Scientist: Which surface of ribosome-binding factor A does this nanobody cover?

Target: MVDYLYRQLKIANELKRQISNILQQNISDPRINKFITVTDLLILKDLSFAKIFIMLPYKEEISNNLKETIHYLNNTTGYIRYILKKRILLHNIPKLIFYPDFSLERGRYISNIIKNILKKNM

Starting nanobody: EVKLVESGGGLVQPGGSLRLSCAASGFTFSSYFMGWYRQTPGKQRDLVADIMIGDFEIYGDSVKGRFTISRDNTKNTVYLQMNSLKPEDTAVYYCAAFDGRSTIFDYWGQGTQVTVSS

This is the structural model for those sequences.
């Protein structure tokens, strides 16, 4: 049991590193923000799926449809898995599903509240 | 103790509809990703639908436009409305819960059989 957890965590960390690299170096579509950030990766116990969380820069999240970015990435998973097969020594690469990470949006909201409080006190 | 209990499976004719329900207990339901997966004998589980805490929905390609996932946080229940069913939809359907903060944690129900045949 413990050995499976360590192996799965090592696989998850390596996948996160490689997918981050692929998104930075291998995605050149002009409709997609080049500064996609992988914030987390979750892997199922049987290694059948990897769930990848991404976010966009604040300015791009306002100007770009986050849903469009997620849709595009989820339609390119075959290509990403093809590259991963060449880089990672796994018998089977998990299926990939991309999800939004809204943590940066929450931080901007809190920052705007603080700025408004400071303006009133001036 | 996490429990996921699926219901609503059964035998249905092609073109028919079914509604699956998954009652959840033992965790803070509103903070988990909920989903439906399906598996046929000899194959890996396949994504049917996921729903995030913000009602962001993701569907498998083969079910887009026919299936709808929804959740009711007051009843701790996730639903799968399946319309225009095809024989290819025959599978065991599993409810799943994923803690978005844990790298490896996933919870699964026992599954409910859906059979689509004449």
């Amino acid at each position: 049991m413990v050995d499976y957890l360590y192996r799965q965590l090592k696989i998850a960390n390596e996948l996160k590193r490689q997918i981050s690299n692929i998104l930075q170096q291998n995605i050149s579509d002009p409709r997609i923000n080049k500064f996609i950030t992988v914030t987390d990766l979750l892997i199922l116990k049987d290694l059948s799926f990897a769930k990848i969380f991404i976010m966009l820069p604040y300015k791009e999240e306002i100007s770009n449809n986050l849903k469009e970015t997620i849709h595009y990435l989820n339609n390119t998973t075959g290509y990403i898995r093809y590259i991963l097969k060449k880089r990672i020594l796994l018998h089977n690469i998990p299926k990939l599903i991309f999800y939004p990470d809204f943590s940066l949006e929450r931080g901007r909201y809190i920052s705007n509240i603080i700025k408004n409080i400071l303006k009133k006190n001036m | 103790e996490v429990k996921l209990v699926e219901s609503g499976g059964g035998l249905v004719q092609p073109g028919g509809s079914l509604r699956l329900s998954c009652a959840a207990s033992g965790f803070t339901f509103s903070s988990y990703f909920m989903g439906w997966y399906r598996q046929t004998p000899g194959k890996q589980r396949d994504l049917v639908a996921d729903i995030m805490i913000g009602d962001f929905e993701i569907y498998g390609d083969s079910v887009k436009g026919r299936f709808t996932i929804s959740r009711d946080n007051t009843k701790n229940t996730v639903y799968l409305q399946m319309n225009s069913l095809k024989p290819e939809d025959t599978a065991v359907y599993y409810c799943a819960a994923f803690d978005g903060r844990s790298t490896i944690f996933d919870y699964w129900g026992q599954g409910t059989q859906v059979t689509v045949s004449s």

Colleague: A sheet bearing aromatic, aliphatic and charged side chains, plus neighbouring helices. All structures and binding outcomes here are computed, not measured. Numbering runs sequentially along each chain. Each trial alters the template, the best nanobody so far.

Scientist: What do serine 102 to alanine and isoleucine 104 to valine, in CDR3, mean for target engagement?

Colleague: Probably no change. Position 102 grazes target Leu42 either way. Ile104 rests against target Leu5 and Gln8, whereas the shorter valine only brushes Gln8, Ile43 and Lys45, so that packing seems dispensable. The template stays.

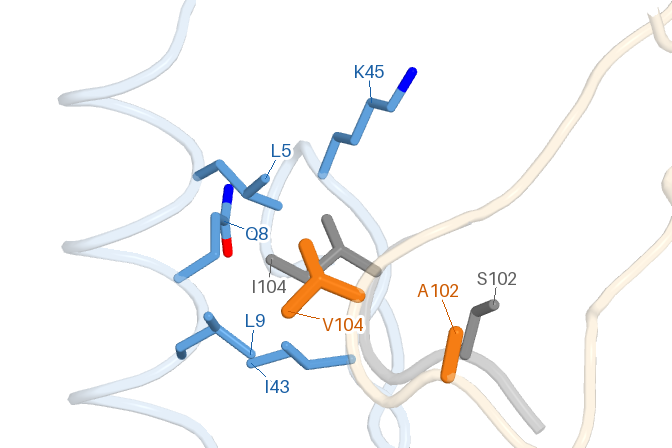
Isoleucine 104 to valine and serine 102 to alanine, old side chains gray and new orange, with target Leu5, Gln8 and Ile43 in blue. Throughout, dashed lines are the polar contacts of just the one model drawn; the text counts only contacts that most of the models share.

Scientist: Does pairing serine 31 to lysine with isoleucine 104 to valine cost affinity?

Colleague: No, predicted affinity is about the same. Neither residue at CDR1 position 31 makes lasting contact, and valine here keeps target Leu5. Neither substitution is kept.

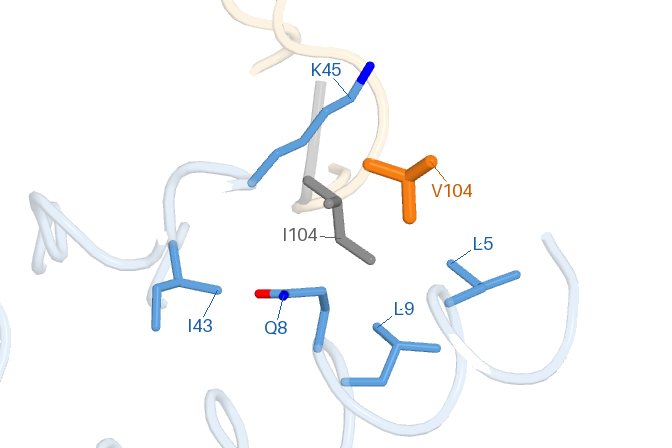
Isoleucine 104 to valine, with target Leu5 and Gln8.

Scientist: With phenylalanine 56 to tryptophan, in CDR2, would binding get stronger?

Colleague: No, it is expected to stay level. The larger ring keeps target Lys67, Ile70 and Pro100 and adds Leu66 and Phe102, without evident benefit. The template stands.

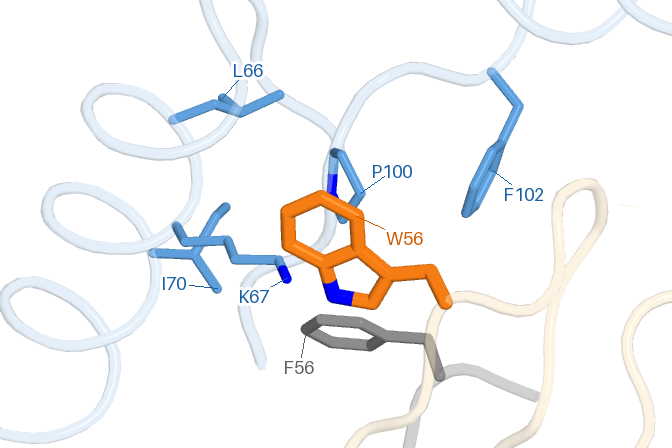
Phenylalanine 56 to tryptophan, with target Lys67, Ile70 and Pro100.

Scientist: Is glycine 54 to asparagine likely to harm binding?

Colleague: No, it is predicted to be neutral. This CDR2 position gains contact with target Phe102, while binder Trp108 loses target Leu44. The two may cancel, and glycine stays.

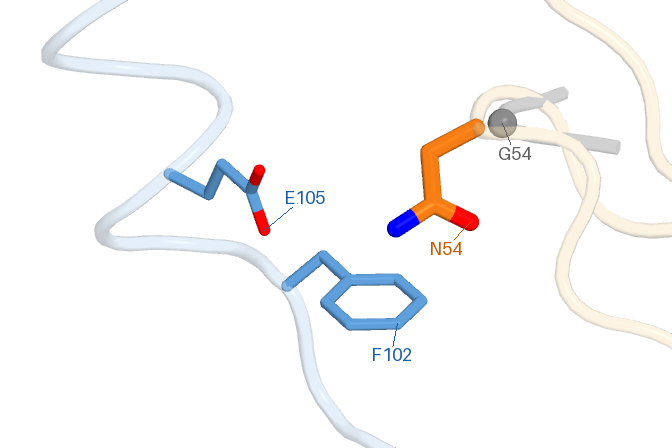
Glycine 54 to asparagine, with target Phe102 and Glu105.

Scientist: How do phenylalanine 33 to tyrosine and aspartate 50 to serine alter the interaction?

Colleague: The modelled interaction is diminished. In the template, CDR1's Phe33 meets target Phe53, while CDR2's Asp50 forms a salt bridge with target Lys51 and a hydrogen bond with Tyr99. The variant cannot be placed reliably. Losing the charge is a plausible cause, but either substitution could contribute.

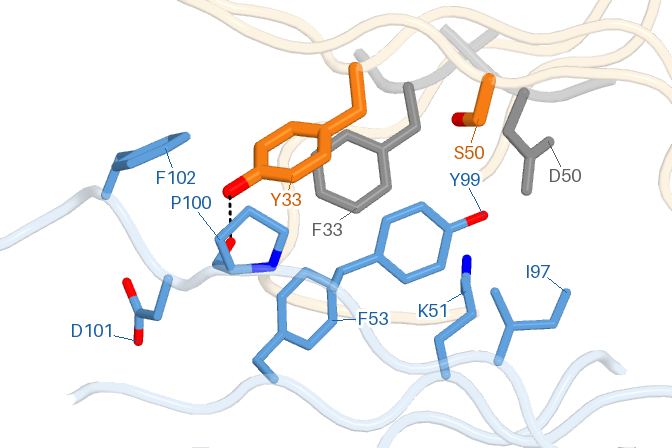
Phenylalanine 33 to tyrosine and aspartate 50 to serine, with target Lys51, Phe53 and Tyr99.

Scientist: What do you predict for threonine 103 to arginine with isoleucine 104 to valine?

Colleague: Probably unchanged engagement. Thr103 touches target Leu9 and makes a backbone hydrogen bond with Ile43. Arginine instead meets target Phe53 and forms salt bridges with Asp40 and Asp101, while Val104 lacks stable contact. It looks like an even trade, and is not kept.

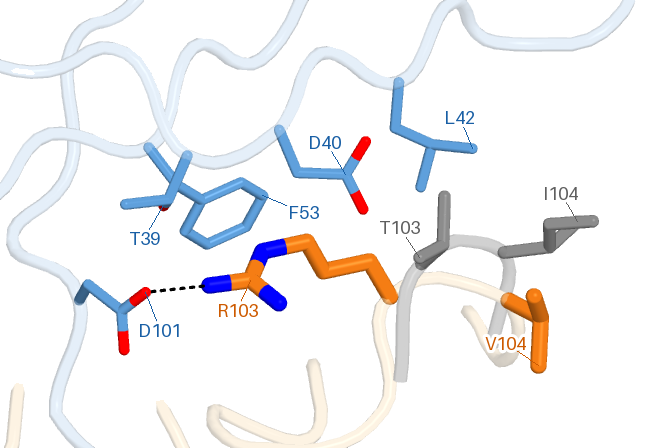
Threonine 103 to arginine and isoleucine 104 to valine, with target Asp40, Phe53 and Asp101, the old binder overlaid on the new pose.

Scientist: Does isoleucine 104 to serine with aspartate 106 to methionine leave less affinity?

Colleague: No, computed affinity is similar. Ser104 only skims target Leu42, and position 106 trades its hydrogen bond to target Lys45's backbone for packing against Lys51. The nanobody shifts, bringing its Phe33 against target Phe102 and its Phe98 against target Tyr99, which may compensate. The template holds.

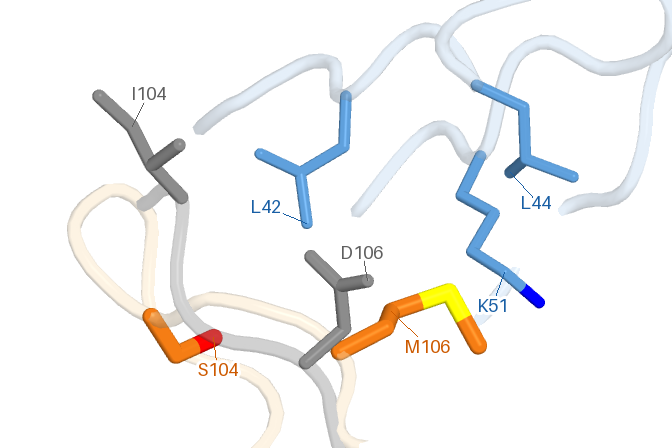
Aspartate 106 to methionine and isoleucine 104 to serine, with target Leu42, Leu44 and Lys51, the old binder overlaid on the new pose.

Scientist: Would aspartate 50 to tryptophan with methionine 52 to phenylalanine strengthen binding?

Colleague: No, predicted binding weakens greatly, and no dependable arrangement emerges. Asp50's charge is gone, and a rigid ring replaces the flexible methionine that lies against target Tyr99 and Pro100. Lost pairing and crowding could both matter.

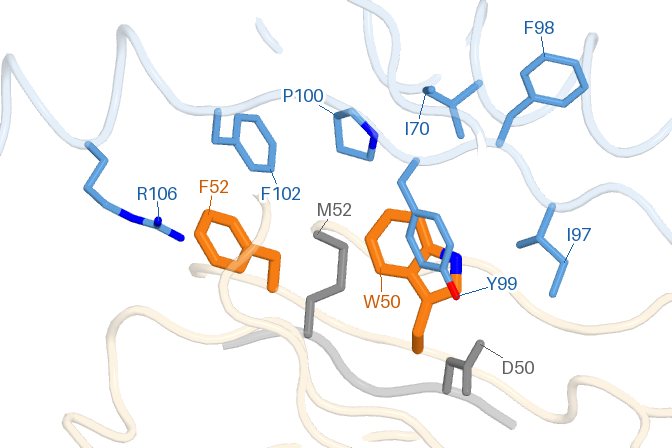
Aspartate 50 to tryptophan and methionine 52 to phenylalanine, with target Ile97, Tyr99 and Pro100.

Scientist: Is aspartate 50 to glycine with glycine 100 to arginine harmful?

Colleague: Yes, it is predicted to be very harmful. CDR3's Gly100 only grazes target Asp40 and Leu42, and where arginine would sit is uncertain, as is the whole complex. Losing Asp50 is again suspect, though not isolated.

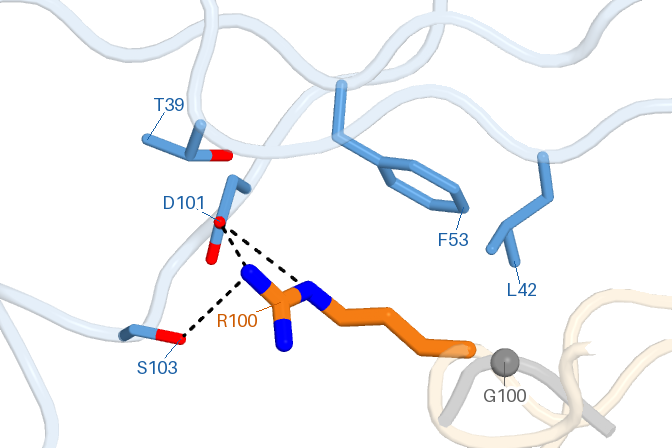
Glycine 100 to arginine, with target Leu42, Phe53 and Asp101.

Scientist: How does phenylalanine 33 to methionine alter the interaction?

Colleague: The modelled interaction is enhanced. Where the ring meets target Phe53, methionine lies against Lys51 and Tyr99, and binder Met52 picks up Phe53. A flexible nonpolar chain may fit better around Asp50's partners. This becomes the template.

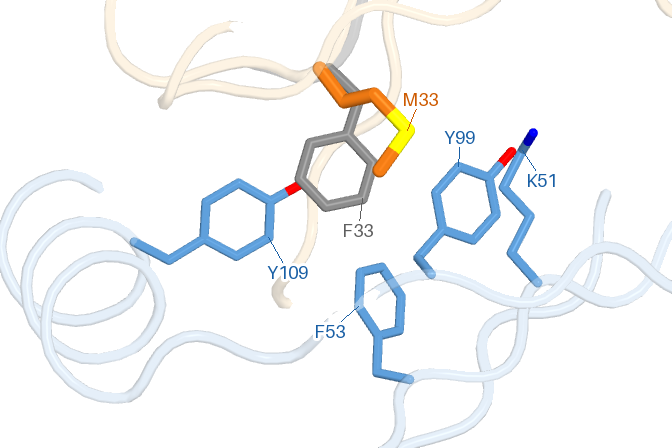
Phenylalanine 33 to methionine, with target Lys51, Phe53 and Tyr99, the old binder overlaid on the new pose.

Scientist: What follows for engagement from tyrosine 32 to serine?

Colleague: No change is expected. Neither side chain at this CDR1 position holds the target. Binder Arg45 gains a salt bridge with target Asp46, to no clear advantage, so tyrosine stays.

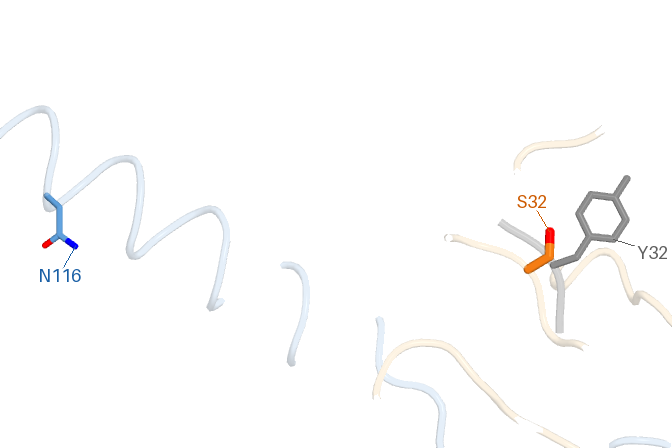
Tyrosine 32 to serine, with target Asn116.

Scientist: Does the aspartate 50 to phenylalanine variant retain less affinity?

Colleague: Yes, far less is predicted, with no trustworthy placement. This trial isolates position 50. A phenyl ring can replace neither the salt bridge to target Lys51 nor the hydrogen bond to Tyr99. Since variants with small replacements also suffer, the missing carboxylate is a likelier common cause than bulk.

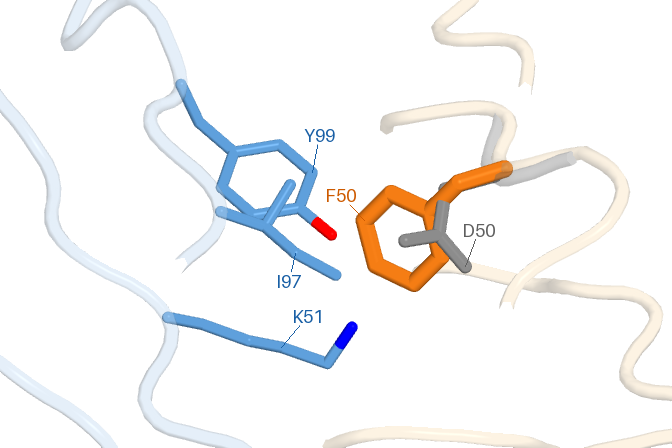
Aspartate 50 to phenylalanine, overlaid on the earlier pose, with target Lys51, Ile97 and Tyr99.

Scientist: If the binder carried glycine 100 to tryptophan, would it bind more strongly?

Colleague: No, modelled binding stays about the same. Tryptophan reaches target Phe53 and Arg106, where glycine only brushes Asp40 and Leu42. The contacts don't explain the lack of gain. Glycine remains.

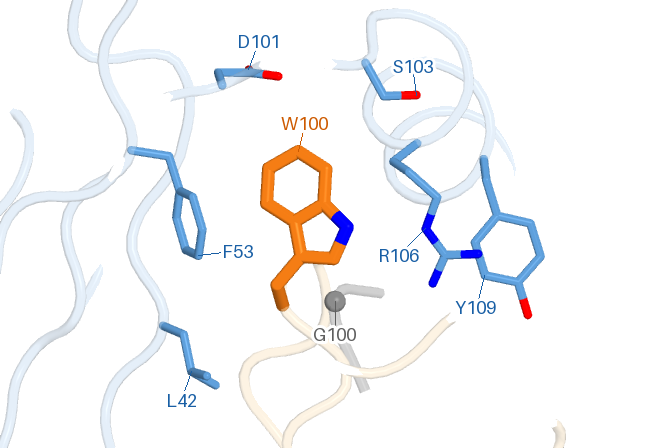
Glycine 100 to tryptophan, with target Leu42, Phe53 and Arg106.

Scientist: Is arginine 101 to phenylalanine with isoleucine 104 to lysine likely to hurt?

Colleague: Yes, the prediction is weaker binding. Phe101 finds target Ser103 and Arg106, where arginine has no steady partner, but Lys104 leaves target Leu5 and Gln8 and merely skims Asp40 and Leu42. Binder Ser30 gains target Tyr109, yet binder Met52 loses Phe53, and binder Phe98 and Asp106 lose Leu44. Those wider losses may outweigh the gains.

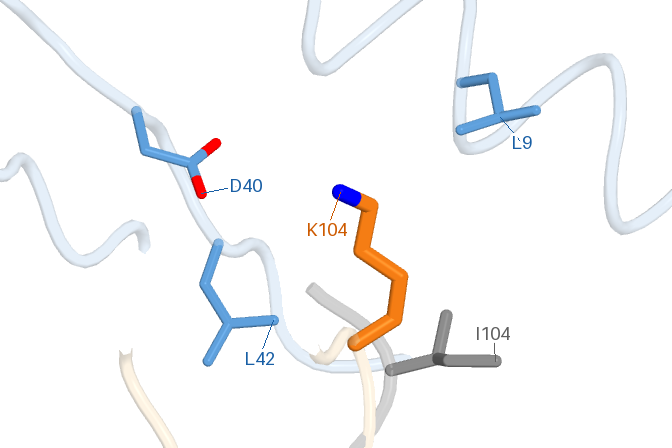
Isoleucine 104 to lysine, with target Leu9, Asp40 and Leu42, the old binder overlaid on the new pose.

Scientist: What does methionine 33 to glutamate do to the interaction?

Colleague: The computed interaction is greatly diminished. Glutamate forms a salt bridge with target Lys51 but gives up methionine's packing there and on Tyr99. The nanobody shifts: its Gln44 meets target Ser48, its Ile58 loses Ile97, and its Asp106 loses packing against Leu44 and Lys45. Perhaps a second acid competes with Asp50 for one lysine.

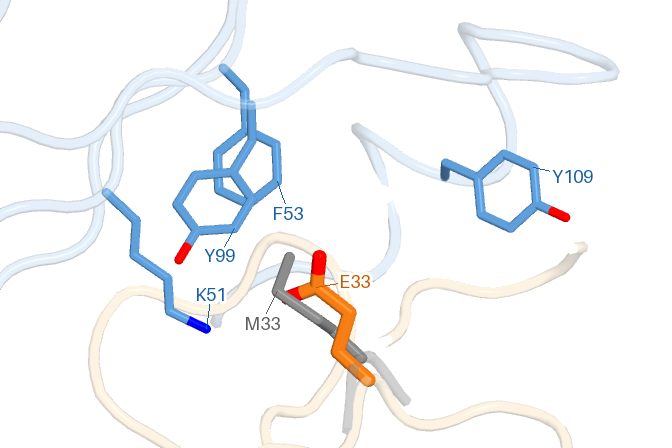
Methionine 33 to glutamate, with target Lys51, Phe53 and Tyr99.

Scientist: What do you predict for phenylalanine 56 to tryptophan with isoleucine 58 to methionine?

Colleague: Probably stronger engagement. Trp56 keeps target Lys67, Ile70 and Pro100, and its backbone hydrogen-bonds to Glu105, which binder Met52 now touches too. Met58 keeps target Ile97 but releases Tyr99. Tryptophan alone is neutral on the earlier template, so the gain could reflect Met58, the pair, or their combination with Met33. Both are kept.

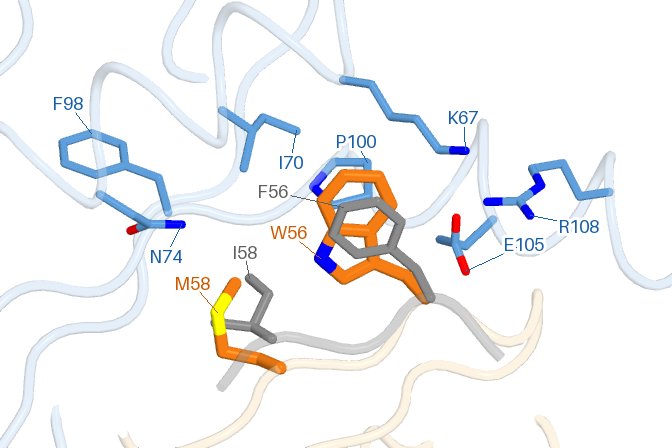
Phenylalanine 56 to tryptophan and isoleucine 58 to methionine, with target Lys67, Ile70, Pro100 and Glu105.

Scientist: Which design is best overall?

Colleague: The one carrying Met33, Trp56 and Met58. It is predicted to bind far better than the start, with moderate confidence in its interface.

Final nanobody: EVKLVESGGGLVQPGGSLRLSCAASGFTFSSYMMGWYRQTPGKQRDLVADIMIGDWEMYGDSVKGRFTISRDNTKNTVYLQMNSLKPEDTAVYYCAAFDGRSTIFDYWGQGTQVTVSS

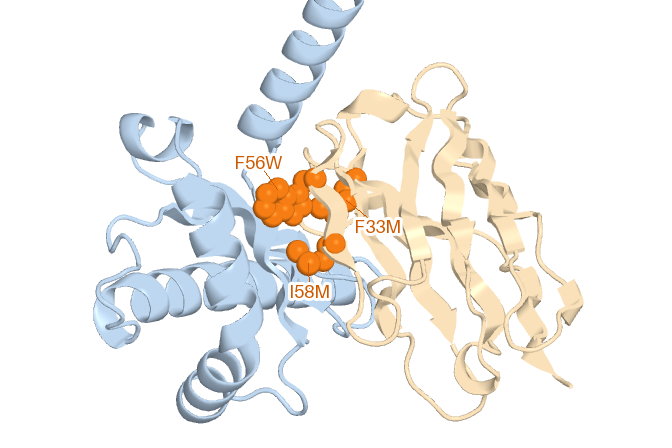
The final complex, target pale blue and binder pale orange, with substituted side chains as orange spheres.

Scientist: So what does this target want from a binder?

Colleague: The predictions favor aspartate at binder position 50, facing target Lys51 and Tyr99, with flexible nonpolar methionines at 33 and 52. They favor tryptophan at 56, against target Lys67, Ile70 and Pro100, together with methionine at 58 on Ile97. Framework Tyr37 and Leu47 cover target Phe49, and binder Phe98 and Trp108 cover Leu44, though no trial varies them. CDR3 tolerates several substitutions, but extra contacts there bring no predicted gain. The changes to avoid are replacing Asp50, putting an acid at 33, and combining Phe101 with Lys104.